Designing a Minibinder Against Arsenate Reductase

A cysteine in a loop, flanked by a leucine and a serine, marked the site studied on arsenate reductase from Carnobacterium. Around it lay a surface rich in lysine and arginine, and facing it was a helical minibinder of 93 residues. Nothing here was measured experimentally; all structures and binding effects were computational predictions.

Target sequence: MLNFYEHKLCSTCRKGRKWLKNNAIEFQTIDMIAQPPSKEQLIAWMTASDLPVSRFFNGKGNRYRELNLKDHLSDMTIEAAAEILSTDGMLIKRPLITDGSKITLGFNEEDFEKEWLK

Starting binder: SGKVRNKFIELLNKYSKEMGDVAKELYKLYKKKDFFKIGRLLIKNRKSKAVQNMAGDPAKFFLSLDDDDDMDEEDQFLHEALLNFIVEVEKSQ

Predicted starting complex, target first:
């Protein structure tokens, strides 16, 4: 069972849901604005993924711009990033999809095929 | 490309008389491509009945977007600004 962290009106999230449905992959949706992931959950995802913390941020967002994050991400620790991301789900790259061990961020058809069709 | 921007302008035109001076400022910001300030102006005026009527239309607008439609960078910024506005309206309820 996949967990699909989203906002329902987000167009990128709708593409992700359609792709999973077209491939008969079961998932449950979680509104990450109403139920933002905890700091601890974000630390776990970032650590397990071994991706740069910048991949978890929505660079188009209001809070991203207001916090002037672009210049600070390369030096930011996982704990500091998780603290910031946990304060506002609009900061988190959407959709975030996980089976508990691995994740995808945003929508990329090649990444979805690699991770979710296996 | 440009489908988000084109639909935003259709929505702005539809509600421009109701929104009055807010619409005039939105047109100015749109011409400057200042999508961040468009979002902030909508949030600032979210209690206005005209802007609230527009909020219902943005939700329907987002649901009408073609799933196969790739957004260019400007559409991505405008999409995000409108989504943030809707989120702020939802928090006010």
């Amino acid at each position: 069972m996949l967990n699909f962290y989203e906002h329902k009106l987000c167009s990128t999230c709708r593409k992700g849901r359609k792709w999973l449905k077209n491939n008969a992959i079961e998932f449950q949706t979680i509104d990450m604005i109403a139920q933002p992931p905890s700091k601890e959950q974000l630390i776990a995802w970032m650590t397990a993924s071994d991706l740069p913390v910048s991949r978890f941020f929505n660079g188009k967002g209001n809070r991203y711009r207001e916090l002037n994050l672009k210049d600070h991400l390369s030096d930011m620790t996982i704990e500091a990033a998780a603290e910031i991301l946990s304060t506002d789900g609009m900061l988190i790259k959407r959709p975030l999809i996980t089976d508990g061990s691995k994740i995808t961020l945003g929508f990329n058809e090649e990444d979805f095929e690699k991770e979710w069709l296996k | 490309s440009g489908k988000v921007r084109n639909k935003f302008i259709e929505l702005l035109n539809k509600y421009s008389k109701e929104m009055g001076d807010v619409a005039k400022e939105l047109y100015k910001l749109y011409k400057k491509k200042d999508f961040f300030k468009i979002g902030r102006l909508l949030i600032k005026n979210r209690k206005s009945k005209a802007v609230q009527n527009m909020a219902g239309d943005p939700a329907k607008f987002f649901l009408s977007l073609d799933d196969d439609d790739d957004m260019d960078e400007e559409d991505q910024f405008l999409h995000e600004a409108l989504l943030n506005f809707i989120v702020e309206v939802e928090k006010s309820q």

In the starting model, the binder's fifth helix lay across target Cys10 and its neighbors. The third helix met target Asn62, Arg65 and Glu66, the fourth touched target Leu9, and an acidic loop faced target Arg14, Lys15 and Lys18. Each candidate was made from the best design so far, called the baseline, and compared with it. Substitutions below are always in the binder.

The first candidate combined Phe36 to Trp, Asn84 to Leu and Glu90 to Arg. Phe36, in the third helix, had packed against target Asn62, Arg65 and Glu66. In the fifth helix, Asn84 had touched target Asn62 and Glu90 had grazed target His7. With these substitutions, predicted binding was severely compromised, and they were dropped. No reliable pose emerged. The larger indole may have fitted poorly, but the three changes could not be separated.

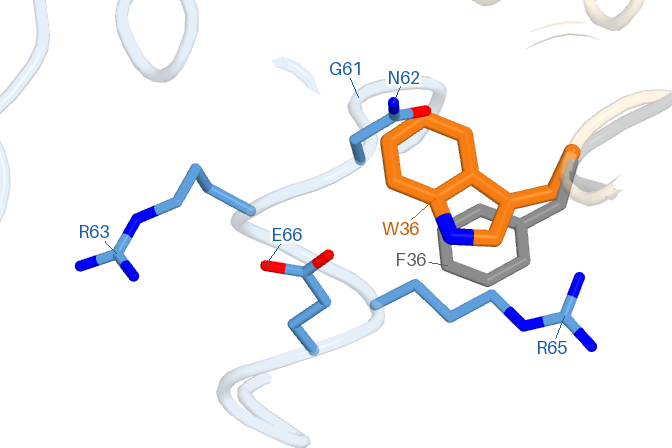
Phe36 to Trp, overlaid on the baseline pose near target Asn62, Arg65 and Glu66, with the old side chain gray, the new one orange and target residues blue. Here and below, any dashes link polar atoms that lie close in one sampled model; a bond that most other predictions lack is treated as absent in the text.

The next candidate changed Phe36 to Lys alone, replacing the ring that rested on target Asn62, Arg65 and Glu66. It was predicted to lower affinity sharply and was rejected. The binder could not be placed with confidence. Although lysine might have paired with Glu66, it probably lacked the broad, flat packing surface of the ring, and it would have brought positive charge near Arg65.

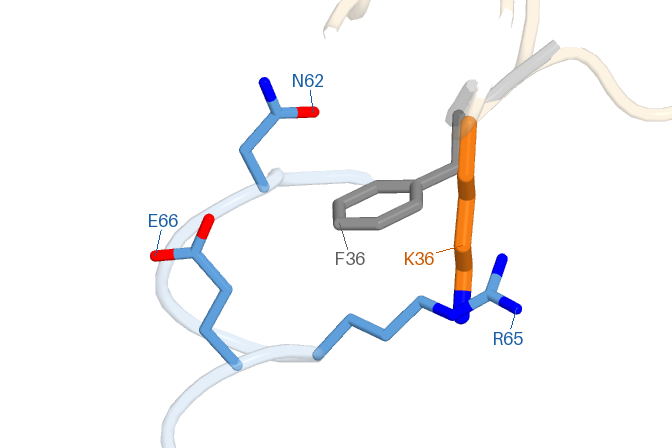
Phe36 to Lys, overlaid on the baseline pose beside target Asn62, Arg65 and Glu66.

Glu80 to Gln altered a fifth-helix residue that hydrogen-bonded to target Asn58, packed on Lys60 and Gly61, and formed a salt bridge with Arg94. Compared with the baseline, it produced far looser predicted binding and was not kept. The binding geometry became uncertain. Glutamine has nearly the shape of glutamate but no charge, which suggested that the ionic pairing with Arg94 mattered greatly.

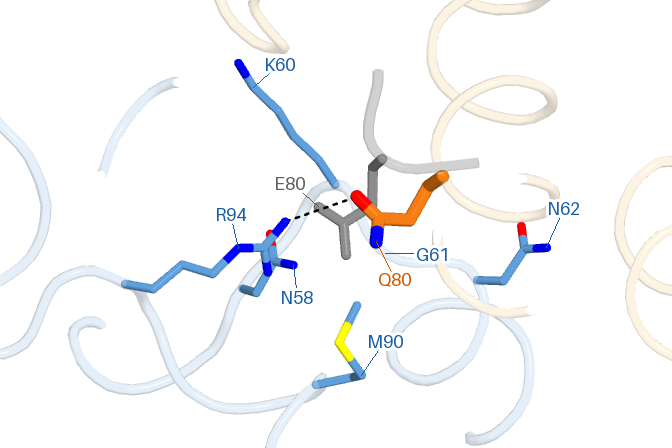
Glu80 to Gln among target Asn58, Lys60, Gly61 and Arg94.

Leu83 to Tyr came one turn along the same helix, where leucine nestled among target His7, Leu9, Cys10 and Met90. When it was introduced, the modelled complex was much weaker, so leucine stayed. There was no dependable pose to inspect. A long, rigid ring with a polar tip probably suited this largely nonpolar patch less well than a compact aliphatic side chain did.

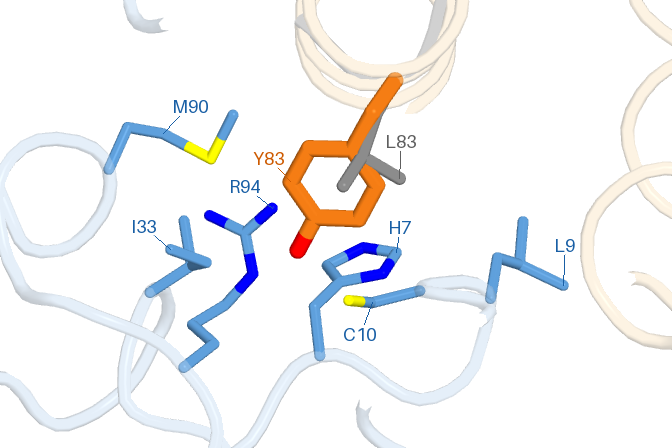
Leu83 to Tyr, overlaid on the baseline pose near target His7, Leu9, Cys10 and Met90.

Another candidate joined Leu83 to Tyr with Phe36 to Leu and Leu63 to Val. Besides the two packing sites just described, this altered a fourth-helix contact with target Leu9. The variant was expected to bind far less tightly than the baseline and was discarded. Its placement was unresolved. Since Tyr83 alone had been so damaging, little could be learned about the other two substitutions.

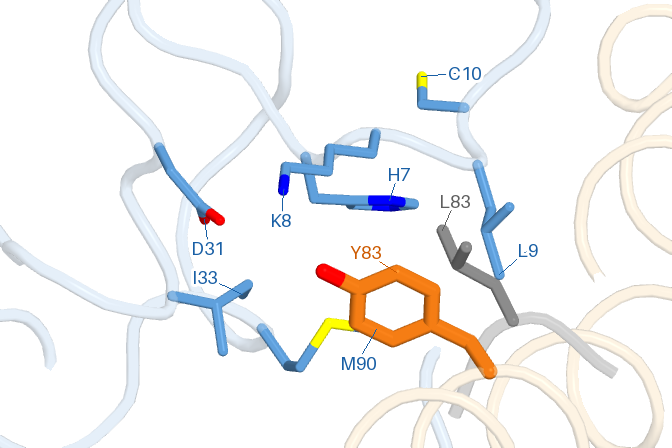
Leu83 to Tyr near target His7, Leu9, Cys10 and Met90.

Gln76 to Trp was then paired with Leu83 to Val. Gln76, in the fifth helix, had packed on target Lys60, and Leu83 on the patch around Cys10. Predicted binding was heavily impaired, and the baseline stood. Trp76 still touched Lys60, while Val83 retained His7 and Leu9 but lost Cys10 and Met90. Valine's shorter reach was a plausible cause, although the tryptophan could have contributed.

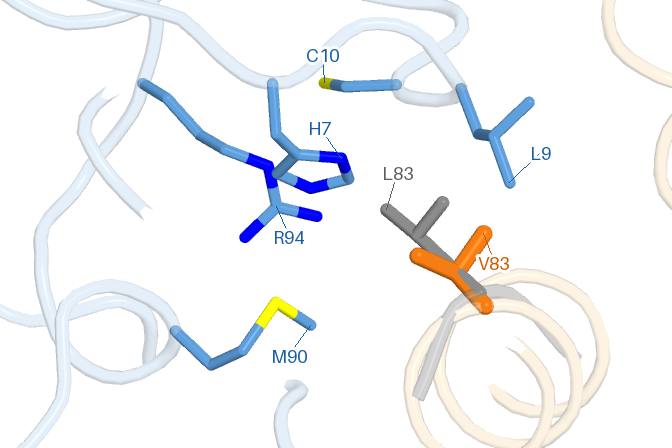
Leu83 to Val beside target His7, Leu9, Cys10 and Met90.

The following candidate carried Tyr27 to Arg, Gln76 to Lys and Phe77 to Leu. Tyr27, in the second helix, had no persistent target contact, whereas the other two both leaned on target Lys60. If these changes were made, binding would probably be badly compromised, so none was retained. No convincing complex was obtained. Adding positive charge beside Lys60 and removing an aromatic neighbor were both possible liabilities, as was disturbing the binder's fold at position 27.

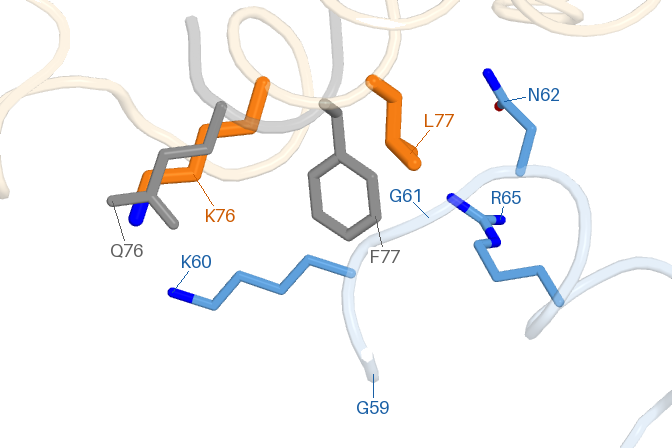
Phe77 to Leu and Gln76 to Lys near target Lys60, Gly61 and Asn62.

Glu80 to Asp shortened by one carbon the acid that engaged target Asn58, Lys60, Gly61 and Arg94. It was predicted to lower affinity, though less drastically than glutamine had, and was set aside. Asp80 kept the hydrogen bond, the salt bridge and the Lys60 contact, but no longer touched Gly61. Binder Asp67 also lost its packing on target Lys18, and binder Asn84 its packing on target Asn62. Charge seemed to preserve the pose, while glutamate's length apparently allowed a better fit.

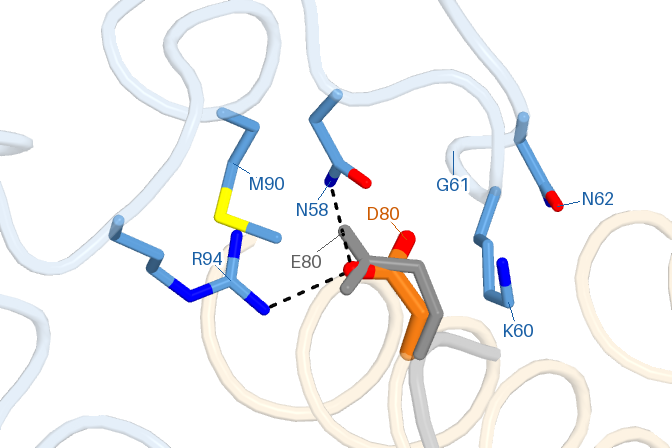
Glu80 to Asp among target Asn58, Lys60, Gly61 and Arg94.

Asp66 to Pro changed a residue in the binder's acidic loop that had made no lasting contact with the target. It produced tighter predicted binding and became the new baseline. Pro66 only brushed target Arg14, and binder Asp67 lost its salt bridge to target Lys18, so the contacts did not explain the gain. Proline restricts backbone rotation and may have steadied the loop.

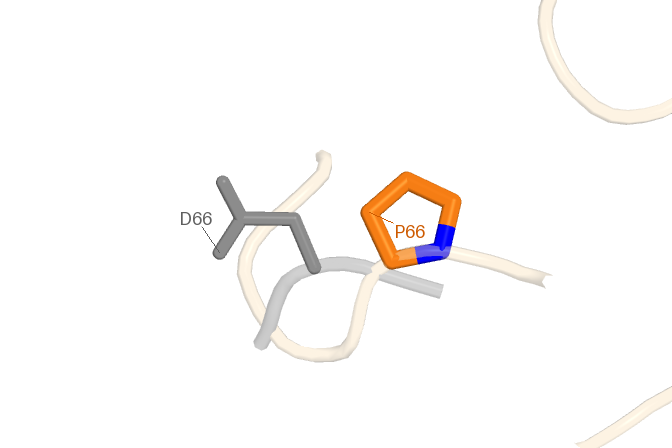
Asp66 to Pro, with no target residue close enough to be drawn.

On this baseline, Leu83 to Ala trimmed the side chain lying against target His7, Leu9, Cys10 and Met90. The modelled complex was much weaker, and the substitution was abandoned. Ala83 reached only Leu9. Binder His79 lost its packing on target Cys10 and Ser11 and its hydrogen bond to the Ser11 backbone, and a new salt bridge from binder Glu90 to target Lys8 did not compensate. With both alanine and tyrosine faring poorly, leucine appeared to be the size that seated this helix well.

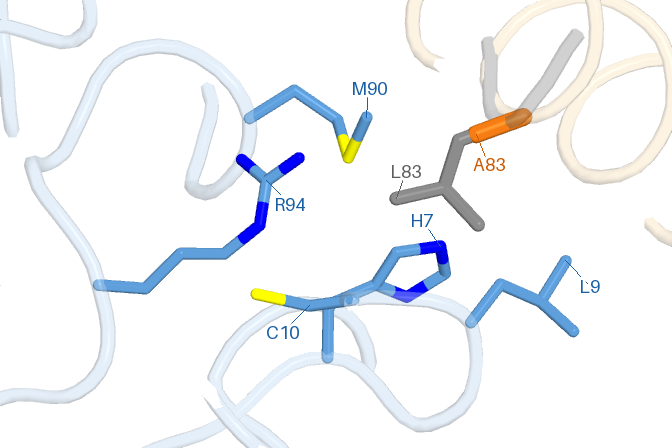
Leu83 to Ala facing target His7, Leu9, Cys10 and Met90.

Phe36 to Tyr, Asp67 to Met and Val87 to Pro were tested together. Phe36 had rested on target Asn62, Arg65 and Glu66, Asp67 had packed and formed a salt bridge with target Arg14, and Val87 had touched target Met90. The variant was predicted to bind far less tightly than the baseline and went no further. It yielded no trustworthy pose. Proline within the fifth helix was a natural suspect, because it cannot donate a backbone hydrogen bond, but its effect was not isolated.

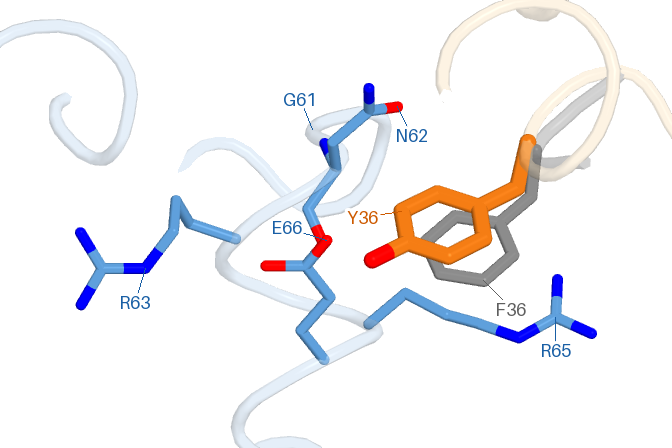
Phe36 to Tyr, overlaid on the baseline pose near target Asn62, Arg65 and Glu66.

The next combination was Phe36 to Met, Glu80 to Ser and Leu83 to Phe, at the residues that met target Arg65, Arg94 and Cys10, respectively, along with their neighbors. Computed binding was greatly impaired, and the baseline was retained. The model settled on no clear arrangement. Loss of the charge at 80 and added bulk at 83 both echoed earlier single substitutions, so either might have sufficed.

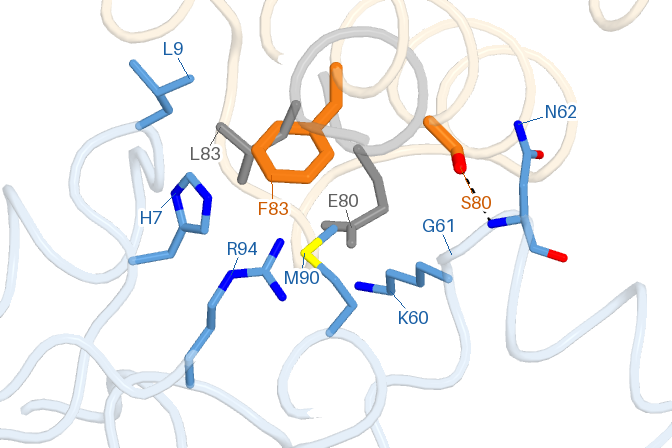
Glu80 to Ser and Leu83 to Phe near target Leu9, Lys60, Met90 and Arg94.

Phe36 to Thr and Gln76 to Tyr replaced the ring against target Asn62, Arg65 and Glu66 and the amide against target Lys60. Predicted binding was strongly compromised, and neither was adopted. Thr36 hydrogen-bonded to Arg65 but gave up the ring's packing. Tyr76 still touched Lys60, and binder Phe77 gained a contact with Arg65. A hydrogen bond was probably a poor exchange for a broad packing surface, though Tyr76 may have shared the blame.

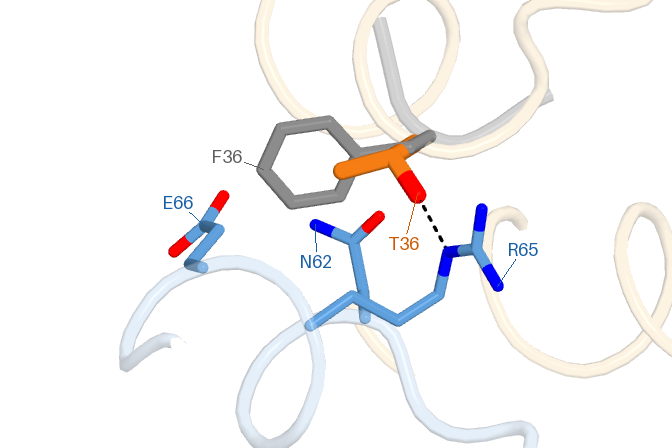
Phe36 to Thr beside target Asn62, Arg65 and Glu66.

Another candidate brought together Asp67 to Glu, Asp69 to Val and Asn84 to Ser. Asp67 had packed and paired ionically with target Arg14, Asp69 in the same loop had no regular partner, and Asn84 had touched target Asn62. The set was predicted to enhance affinity, and all three entered the baseline. Glu67 packed on Arg14 without the salt bridge, Val69 grazed target Ser11 and Lys15, and Ser84 kept the Asn62 contact. Binder Met71 newly packed on Ser11. The loop may have settled more favorably, but no single substitution could be credited.

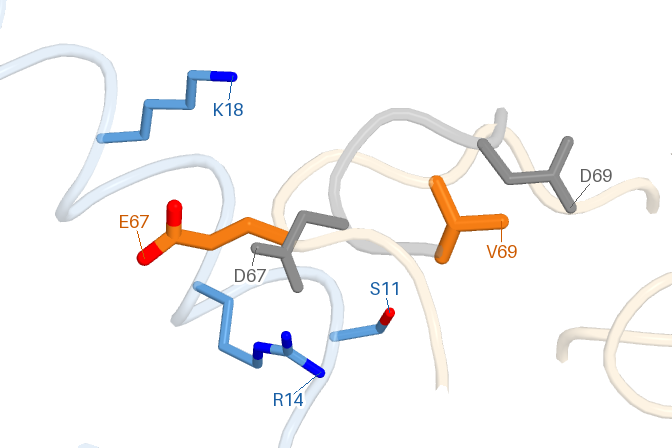
Asp67 to Glu and Asp69 to Val near target Ser11, Arg14 and Lys18.

Pro58 to Val and Gln76 to Ala followed. In the current baseline, Pro58 of the fourth helix packed on target Leu9, and Gln76 on target Lys60. The pair produced tighter predicted binding and was carried forward. Val58 had no sustained target contact, while Ala76 still touched Lys60, so added contacts did not account for the result. Alanine favors helices and takes little room, whereas the larger tryptophan, lysine and tyrosine at 76 had appeared only in poorer candidates. None of these had been tested alone, however, and Val58 could equally have been responsible.

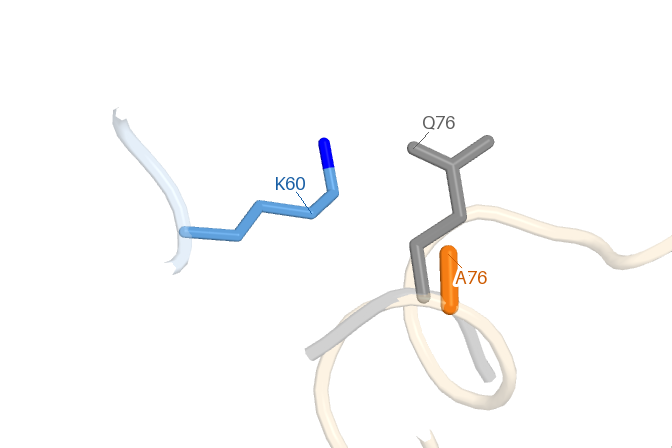
Gln76 to Ala beside target Lys60.

Lys17 to Glu, Phe36 to Tyr and Leu83 to Val were introduced next. Lys17, in the first helix, had no stable target contact. Phe36 retained its usual three partners, and Leu83 now packed on target Leu9 and Cys10. The modelled complex was far weaker, and the baseline was unchanged. Glu17 remained out of contact and Tyr36 kept all three partners, but Val83 touched only target Met90. Binder His79 lost its packing on target Ser11 and switched its hydrogen bond from that residue's backbone to that of Leu9. Binder Ser84 left target Asn62, and binder Val87 met target His7. These shifts suggested a reseated helix, consistent with valine being too short, although the other changes could not be cleared.

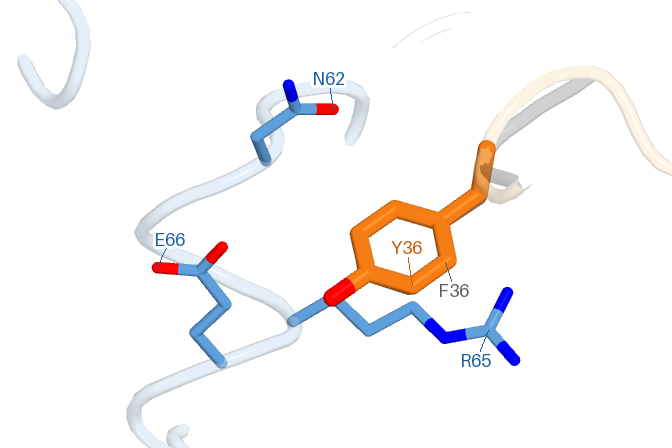
Phe36 to Tyr against target Asn62, Arg65 and Glu66.

Lys47 to Gly removed a side chain from a binder loop, at a position with no consistent target contact. The variant was predicted to bind about as tightly as the baseline and was not adopted. Gly47 likewise found no partner, as might be expected away from the interface.

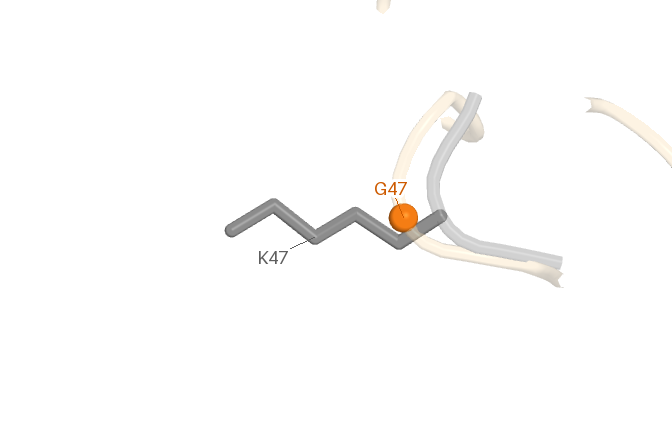
Lys47 to Gly, with no target residue near enough to be shown.

The best design overall therefore carried Pro58 to Val, Asp66 to Pro, Asp67 to Glu, Asp69 to Val, Gln76 to Ala and Asn84 to Ser. Its predicted binding was far better than that of the starting binder, and its interface was modelled with confidence.

Final binder: SGKVRNKFIELLNKYSKEMGDVAKELYKLYKKKDFFKIGRLLIKNRKSKAVQNMAGDVAKFFLSLPEDVDMDEEDAFLHEALLSFIVEVEKSQ

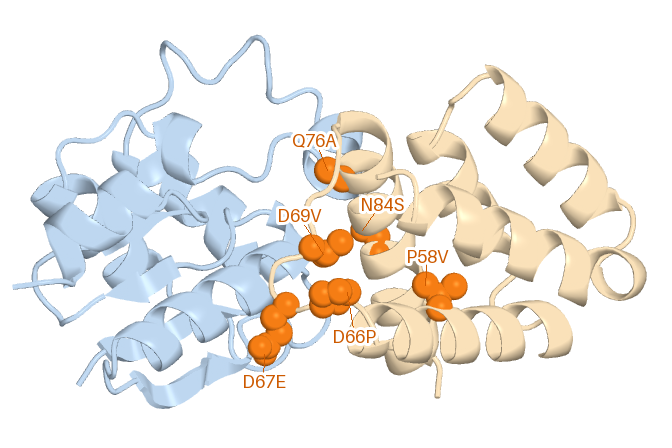
The whole final complex, with the target pale blue, the binder pale orange and side chains that differ from the start as orange spheres.

The predictions favored three binder anchors. Position 80 called for a negative charge with glutamate's reach, to pair with target Arg94 and hydrogen-bond to Asn58. Position 83 called for leucine's intermediate, nonpolar bulk against target Leu9 and Cys10. Position 36 did best as phenylalanine against target Asn62, Arg65 and Glu66, although only lysine was tested there in isolation.

Several supporting contacts persisted in the final model. Binder His79 hydrogen-bonded to the backbone of target Ser11, binder Arg40 paired with target Glu66, and binder Phe77 rested on target Lys60. Binder Phe62, Leu63 and Ile86 covered target Leu9, and binder Val87 met target Met90. The binder backbone at 62, 63 and 65 hydrogen-bonded to target Arg14, while binder Asp68 formed a salt bridge with target Lys18.

The predicted gains came around the anchors, from proline at 66 and from combinations that reworked the acidic loop and placed small residues at 76 and 84. The predictions favored refining those margins, and argued against neutralizing or shortening Glu80, enlarging or shrinking Leu83, or trading the ring of Phe36 for a positive charge.